Client: The site on this target, a DUF3653 domain-containing protein from Photobacterium, features a tryptophan on a helix. How does my nanobody meet it?

Target: MLHESFVKLFWRHFDSINQAAAWFHVRPITIKRWLDGDIDVNPMAEKLLIIRARGYLPDDTRWMGFRVDEERCIIITPEGRVFSPKELDSWALRFD

Starting nanobody: EVQLVESGGGLVQAGGSLRLSCVASGITVSESALAWYRQPPGNERDWVATIYKKITVYADSVKGRFTVSRDNAKNTLYLQMNSLEPEDTATYYCWDQFNAIWGQGTLVTVSS

Predicted starting complex, target first:
């Protein structure tokens, strides 16, 4: 992806250099070099960030627009509705 | 010693505007990754926006209404907030991404 697109996606998903470095298993200086454009982003790291941003959902058009928020432990529909795992597990009771 | 000091908070009517300031010392704002966060009453801090060099990025909830800018001569980060909604009520914090330093916060209250 383009450098600017990576930087924008990066800041949407990480609060600090150290958080990102721990998640990617790289040194903090490597993260800074990626953000500055001093070195190319590792293609595996780029793919990992895209997978994270997609919410670890399959790359299938039937999942388009769905997101997973790991910190809140919810799935979000394209329309903005949210469901917890507990709510999904009990769906039959809610719709019966 | 790195310090961030926010100001400009207050009470504003829905639909109104405010500009927040974050005066930095111990860092150079033009060379730093700086962000705005907000903490609504009784809730966790939420990311609002980040600026680093020429790139800014906004949370979806504020995109189009809020604008981040810098004044390098005053070593100050700004948050221009327009079209304010009651849901924007929060304490707004300046955050230094590289040094992991928070400001003290400035309270914004948006009344309906």
């Amino acid at each position: 992806m383009l450098h600017e697109s990576f930087v924008k996606l990066f800041w949407r998903h990480f609060d600090s250099i150290n958080q990102a470095a721990a998640w990617f298993h790289v040194r903090p200086i490597t993260i800074k070099r990626w953000l500055d454009g001093d070195i190319d982003v590792n293609p595996m790291a780029e793919k990992l960030l895209i997978i994270r941003a997609r919410g670890y959902l399959p790359d299938d058009t039937r999942w388009m627009g769905f997101r997973v928020d790991e910190e809140r432990c919810i799935i979000i529909t394209p329309e903005g509705r949210v469901f917890s795992p507990k709510e999904l597990d009990s769906w039959a009771l809610r719709f019966d | 010693e790195v310090q961030l000091v926010e100001s400009g908070g207050g009470l504003v009517q829905a639909g109104g505007s405010l500009r927040l300031s974050c005066v930095a010392s111990g860092i150079t704002v033009s060379e730093s990754a700086l962000a705005w966060y907000r903490q609504p009453p009784g809730n966790e801090r939420d990311w609002v926006a980040t600026i680093y060099k020429k790139i800014t990025v906004y949370a979806d909830s504020v995109k189009g209404r809020f604008t981040v800018s810098r004044d390098n001569a005053k070593n100050t980060l700004y948050l221009q907030m327009n079209s304010l909604e009651p849901e924007d009520t929060a304490t707004y914090y300046c955050w230094d991404q590289f040094n992991a330093i928070w400001g003290q916060g400035t309270l914004v209250t948006v009344s309906s």

Consultant: Binder A33, T50, V57 and Q97 lie against that residue, target W11. The site also includes helical stretches and the target's D15–S16 loop. Numbering is sequential along each chain, not by an antibody scheme. All structures and outcomes here are computational predictions, not experimental measurements. Each mutant is compared with the reference, the best design so far.

Client: Take V to S at position 57 and Y to L at 58 in CDR2, with W to F at 95 and Q to L at 97 in CDR3.

Consultant: V57 touches target K8, W11 and R12, and the backbone of Y58 bonds to R12. W95 and Q97 hydrogen-bond to the backbone of target D15 and S16, respectively. The mutant ranks lower, with no reliable pose. Lost packing and hydrogen bonds may both contribute.

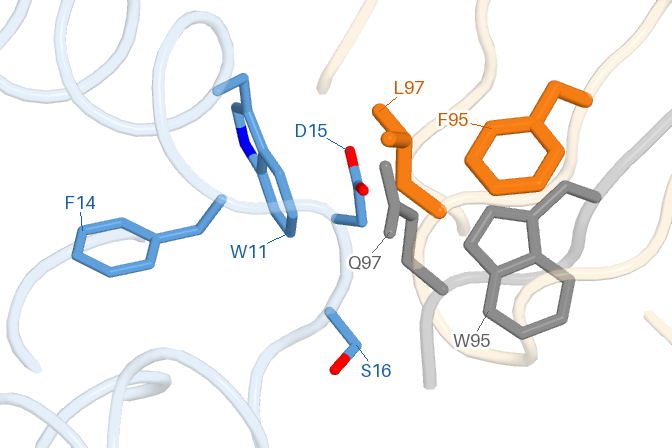
Q to L at 97 and W to F at 95 near target W11, D15 and S16, with old side chains gray, new ones orange and target residues blue. Throughout, dashed lines are the polar contacts of just the one model drawn; the text follows the consensus of the predictions, so the two can differ.

Client: What about A to G at position 33, I to M at 55, Q to E at 97 and F to P at 98?

Consultant: A33 and Q97 contact target W11, I55 covers E4, V7 and K8, and F98 rests on I17 and K32. The predicted loss is large, and the binder's placement becomes uncertain. Glycine and proline remove nonpolar surface and alter loop flexibility, but no single replacement can be blamed.

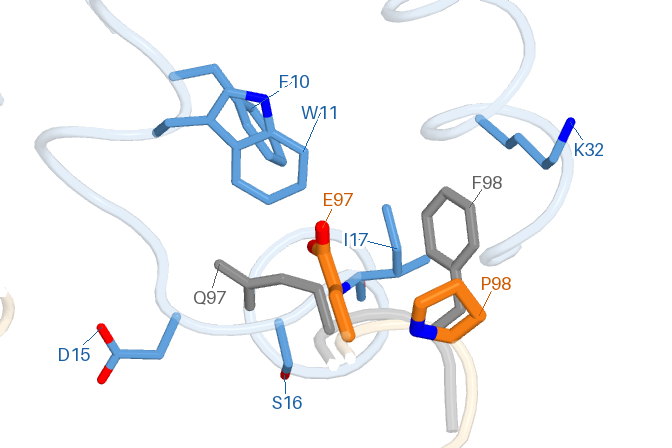
Q to E at 97 and F to P at 98, overlaid on the earlier pose near target W11, I17 and K32.

Client: And A to E at position 100 in CDR3?

Consultant: A100 has no lasting target contact. The modelled interface improves. E100 lies against target S16 and N18 and hydrogen-bonds to both, probably because its carboxylate reaches donors that alanine cannot use. This becomes the reference.

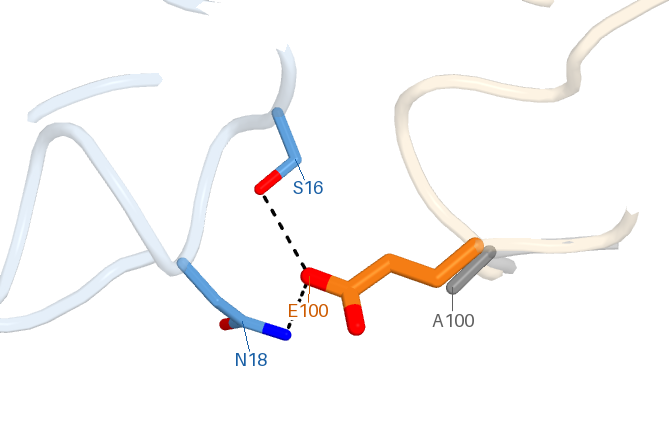
A to E at 100 beside target S16 and N18.

Client: S to T at position 32 in CDR1?

Consultant: S32 stays off the target. This mutant ranks higher and is carried forward. T32 makes no steady contact either, but binder Q97 trades its bond to target S16 for backbone bonds with D15 and I17, and F98 gains W11. The effect seems indirect, perhaps through the seating of CDR3.

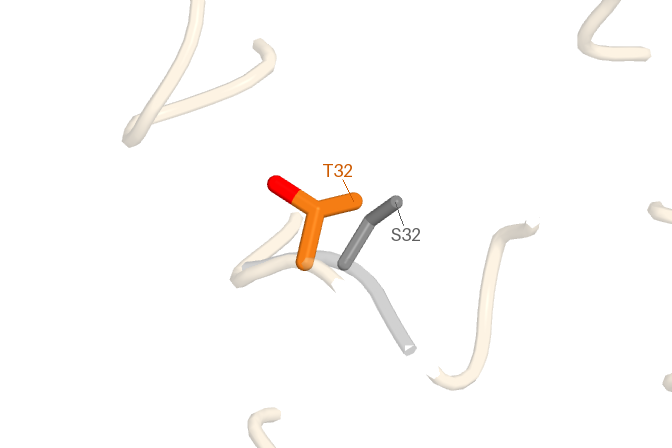
S to T at 32, with no target residue close enough to draw.

Client: What does K to H at position 54 do?

Consultant: K54, in CDR2, has no regular partner on the target. The ranking hardly moves. H54 only grazes target E4, apparently too lightly to matter, so the reference stands.

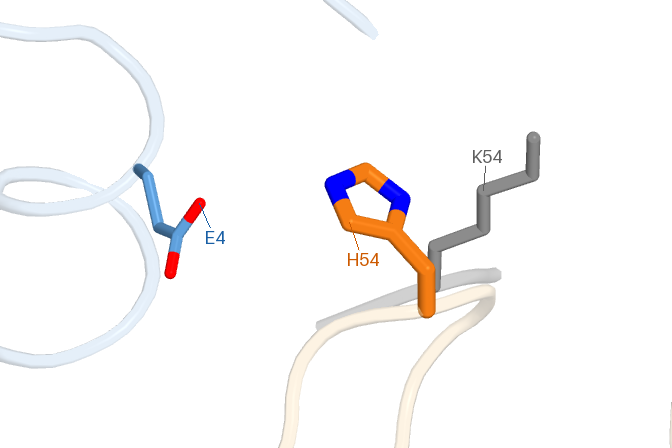
K to H at 54 near target E4.

Client: Suppose it comes with Y to S at position 58, Q to G at 97 and N to R at 99.

Consultant: Y58 bonds to target R12 through its backbone. Q97 lies on W11 and D15 and bonds to the backbone of D15 and I17, while K54 and N99 lack steady contacts. The calculation favors the combination, and all four replacements enter the reference. S58 and G97 keep the backbone bonds to R12 and I17, which need no particular side chain. H54 skims E4, R99 finds no partner, and binder E100 loses its packing on N18. These contacts do not explain the gain.

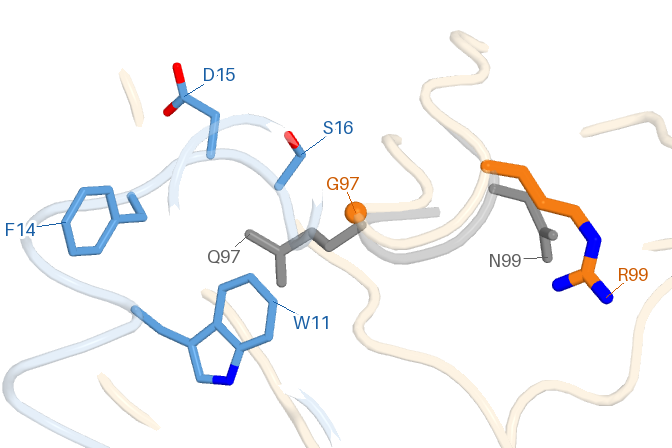
Q to G at 97 and N to R at 99 near target W11, D15 and S16.

Client: Y to K at position 52 in CDR2?

Consultant: Y52 leans on target L35 and hydrogen-bonds to D36. Lysine is predicted to be very damaging, and no dependable pose emerges. It could pair with an aspartate, but probably cannot replace the ring's packing.

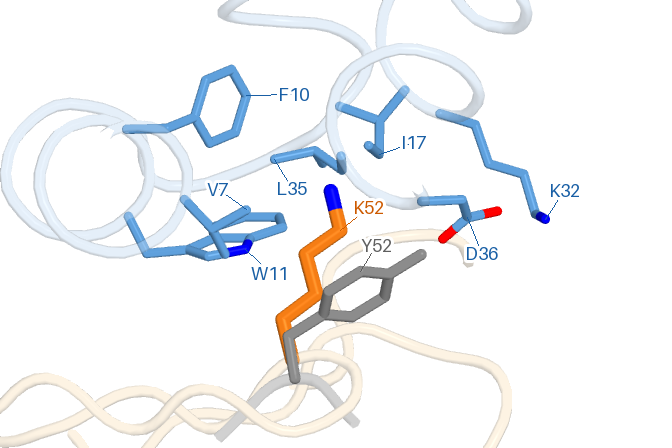
Y to K at 52, overlaid on the earlier pose near target L35 and D36.

Client: How about E to H at position 100?

Consultant: E100 hydrogen-bonds to target S16 and N18. The modelled interface deteriorates sharply. H100 bonds to the backbone of D15 instead, and binder Y37 loses its own bond to D15, though W95 gains contact with W11. Histidine seems a poor substitute for the carboxylate's hydrogen-bond acceptors.

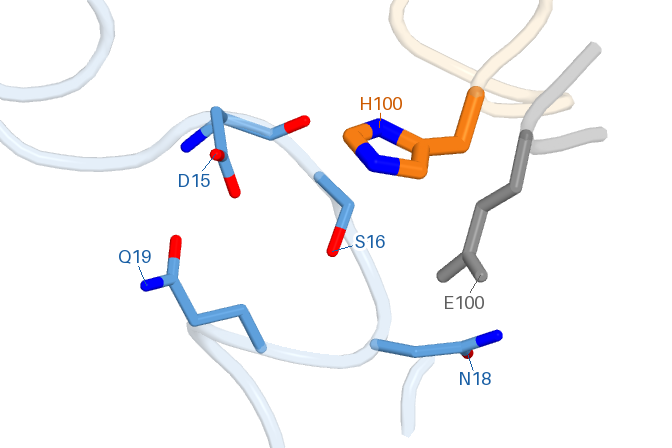
E to H at 100 near target D15, S16 and N18.

Client: Y to P at position 52?

Consultant: Again the tyrosine's contacts are target L35 and D36. The mutant ranks far lower and has no trustworthy pose. Like lysine, proline lacks the aromatic ring and hydroxyl, and it may also distort CDR2.

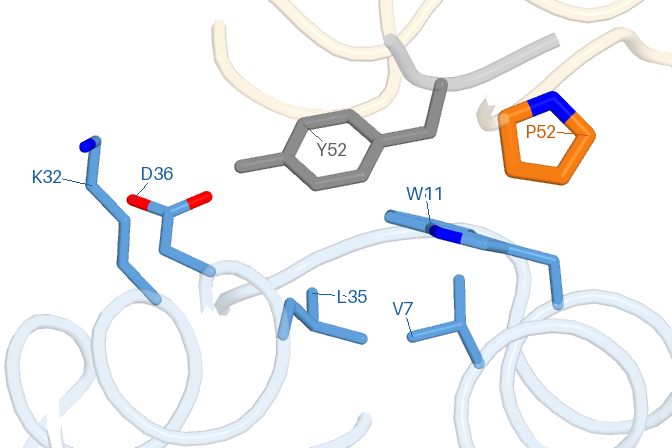
Y to P at 52, overlaid on the earlier pose near target L35 and D36.

Client: A to S at position 59 in CDR2?

Consultant: A59 makes no steady contact. Serine is predicted to be tolerated, without displacing the reference. It just brushes target R12, so its hydroxyl appears to add little.

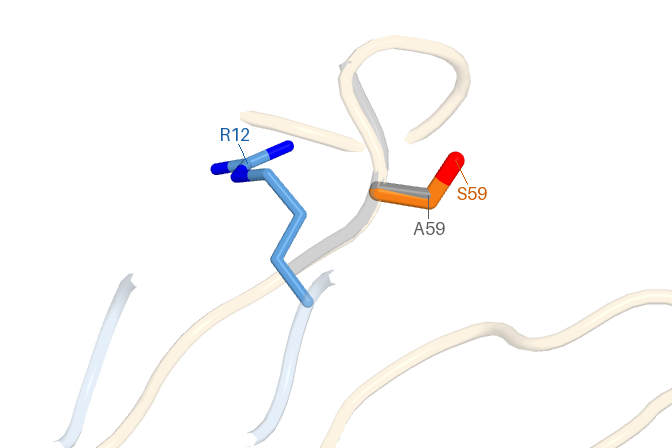
A to S at 59 near target R12.

Client: I to P at position 55?

Consultant: I55 sits on target E4, V7 and K8. The calculation disfavors proline. It touches the same residues, so the cost may lie in a constrained backbone or a poorer fit.

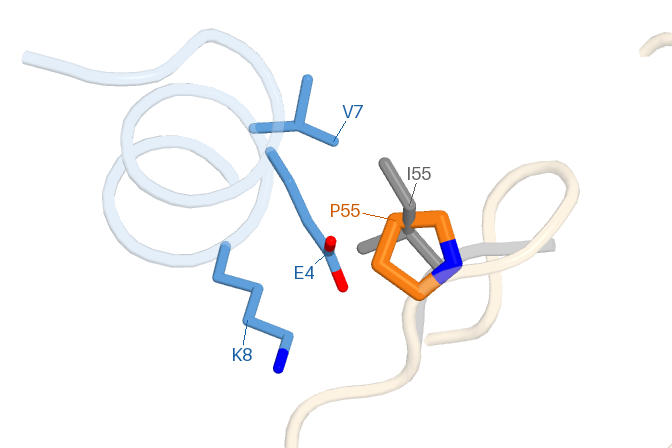
I to P at 55 against target E4, V7 and K8.

Client: And I to L at position 55?

Consultant: Starting from that same helical patch, the mutant ranks about level, and isoleucine stays. L55 keeps target E4 and V7. Both it and binder V57 lose K8, while H54 gains a hydrogen bond to E4, so the changes may cancel.

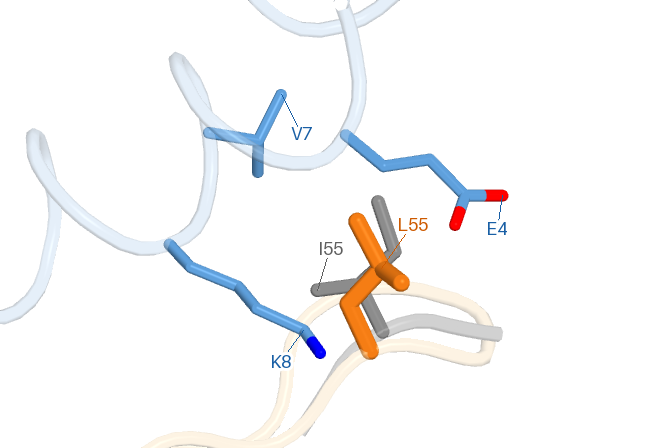
I to L at 55 beside target E4, V7 and K8.

Client: Now combine that with V to A at position 57, S to E at 58 and E to A at 100.

Consultant: Besides the I55 patch, this involves V57 on target K8 and R12, the S58 backbone bond to R12, and E100 on S16 and N18. A large predicted loss follows. L55 gives up K8, A57 gives up R12 and A100 loses its partners, while E58 keeps the backbone bond and H54 bonds to E4. Leucine alone is neutral and glutamate at 100 outranks alanine earlier, making position 100 a likely contributor, though the others may share the blame.

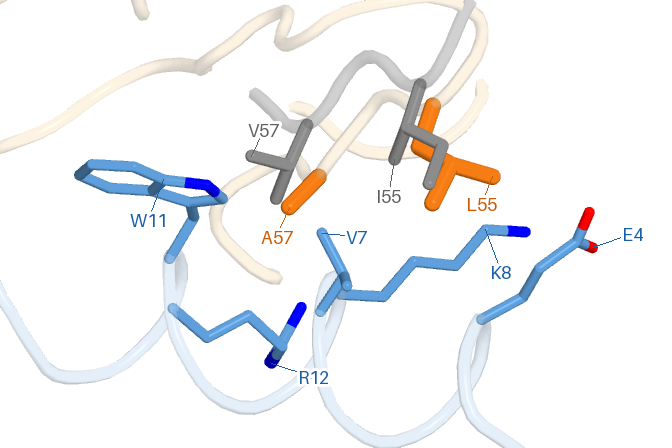
I to L at 55 and V to A at 57 near target V7, K8 and R12.

Client: What of L to M at position 34 in CDR1, H to K at 54, S to Y at 58 and G to K at 97?

Consultant: L34 is off the interface and H54 grazes target E4. S58 and G97 make backbone bonds to R12 and I17. The calculation sees little difference, and the reference holds. Those bonds persist, and M34 and K54 have no steady contacts. K97 adds packing on target W11 and D15 and bonds to the backbone of W11 and F14, so extra contacts need not raise the rank.

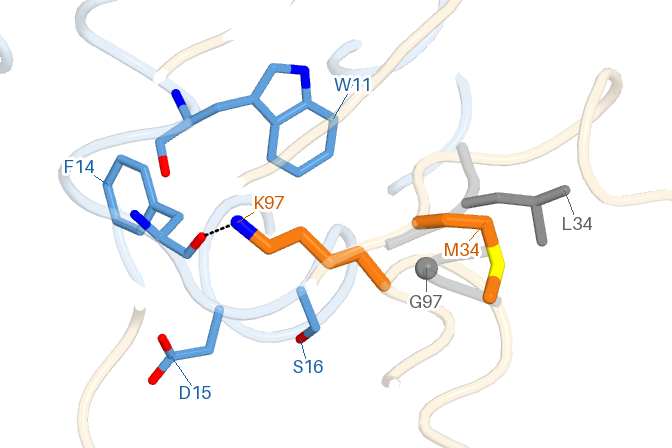
G to K at 97 and L to M at 34, with target W11, F14 and D15.

Client: T to S at position 50, I to P at 55, V to Y at 57 and F to W at 98?

Consultant: T50 touches target W11, I55 and V57 line the same helix, and F98 spans W11, I17 and K32. This mutant is strongly disfavored, with no convincing placement. Proline at 55 is costly alone, and the larger rings might crowd the interface, but their shares cannot be separated here.

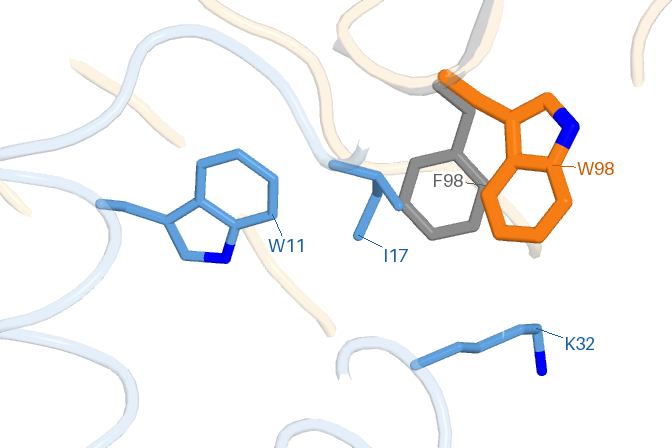
F to W at 98, overlaid on the earlier pose near target W11, I17 and K32.

Client: W to H at position 95?

Consultant: W95 hydrogen-bonds to the backbone of target D15. There is no clear predicted gain or loss, so tryptophan remains. H95 scarcely reaches D15, suggesting that this bond is dispensable.

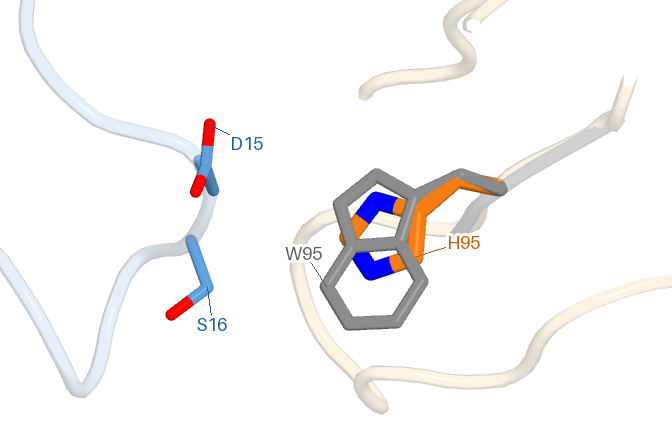
W to H at 95 near target D15 and S16.

Client: V to Y at position 57 by itself?

Consultant: V57 nestles against target K8 and R12. Tyrosine ranks much lower. It contacts V7, K8 and W11 instead, and binder S58 loses its backbone bond to R12. New contacts from binder K53 to the D36 backbone and E100 to N18 do not compensate. The bulky ring probably displaces this stretch of CDR2.

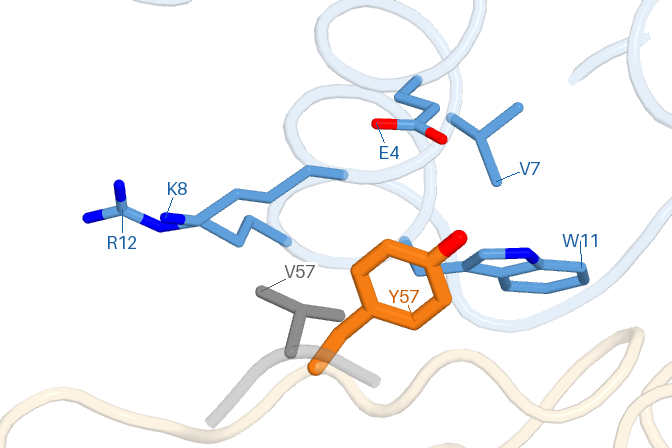
V to Y at 57 among target V7, K8, W11 and R12.

Client: I to W at position 55?

Consultant: I55 covers target E4, V7 and K8. Tryptophan is predicted to be tolerated but is not adopted. It keeps those contacts and adds target H3, suggesting room for bulk but little reward.

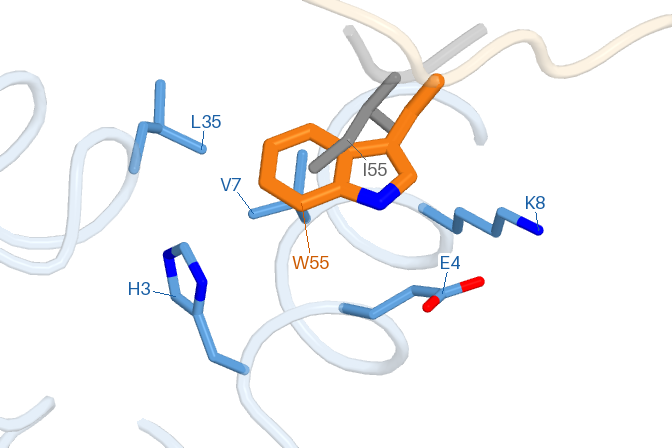
I to W at 55 beside target H3, E4, V7 and K8.

Client: E to K at position 100?

Consultant: E100 bonds to target S16 and N18. Reversing the charge brings a predicted loss. K100 still touches S16 but forms neither hydrogen bond, and binder Y37 again loses its bond to D15. Lysine cannot accept hydrogen bonds through its charged tip, which may explain the result.

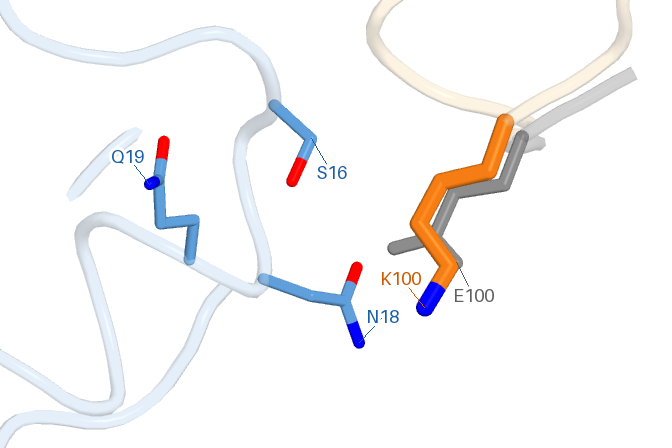
E to K at 100 near target S16, N18 and Q19.

Client: Which design comes out best?

Consultant: The one carrying T32, H54, S58, G97, R99 and E100. It ranks far higher than the start, with a confidently predicted interface.

Final nanobody: EVQLVESGGGLVQAGGSLRLSCVASGITVSETALAWYRQPPGNERDWVATIYKHITVSADSVKGRFTVSRDNAKNTLYLQMNSLEPEDTATYYCWDGFREIWGQGTLVTVSS

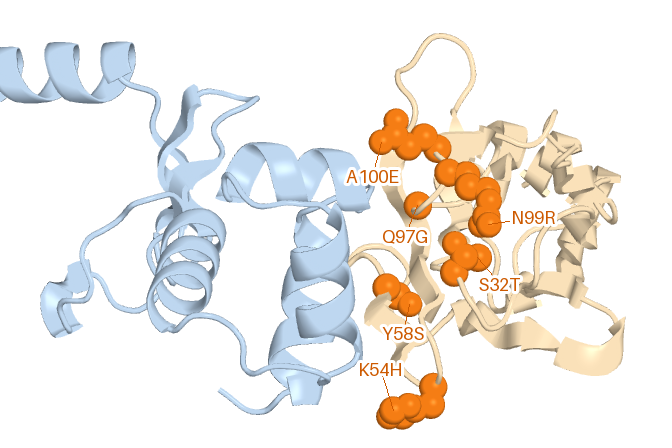
The final complex, with the target pale blue, the binder pale orange and side chains that differ from the start as orange spheres.

Client: So what does this target want from a binder?

Consultant: The predictions favor glutamate at binder position 100 for target S16 and N18, tyrosine at 52 for L35 and D36, and compact valine at 57 against K8 and R12. Position 55 accepts isoleucine, leucine or tryptophan, and threonine at 32 seems to help indirectly. Positions 58 and 97 bond through the backbone and allow varied side chains.

The model also keeps binder A33, T50 and F98 around target W11, Y37 on D15, W47 on R12, and salt bridges from K53 to D36 and D60 to R12, though none is tested alone. The calculations argue against lysine or proline at 52, proline at 55, tyrosine at 57, and histidine, lysine or alanine at 100.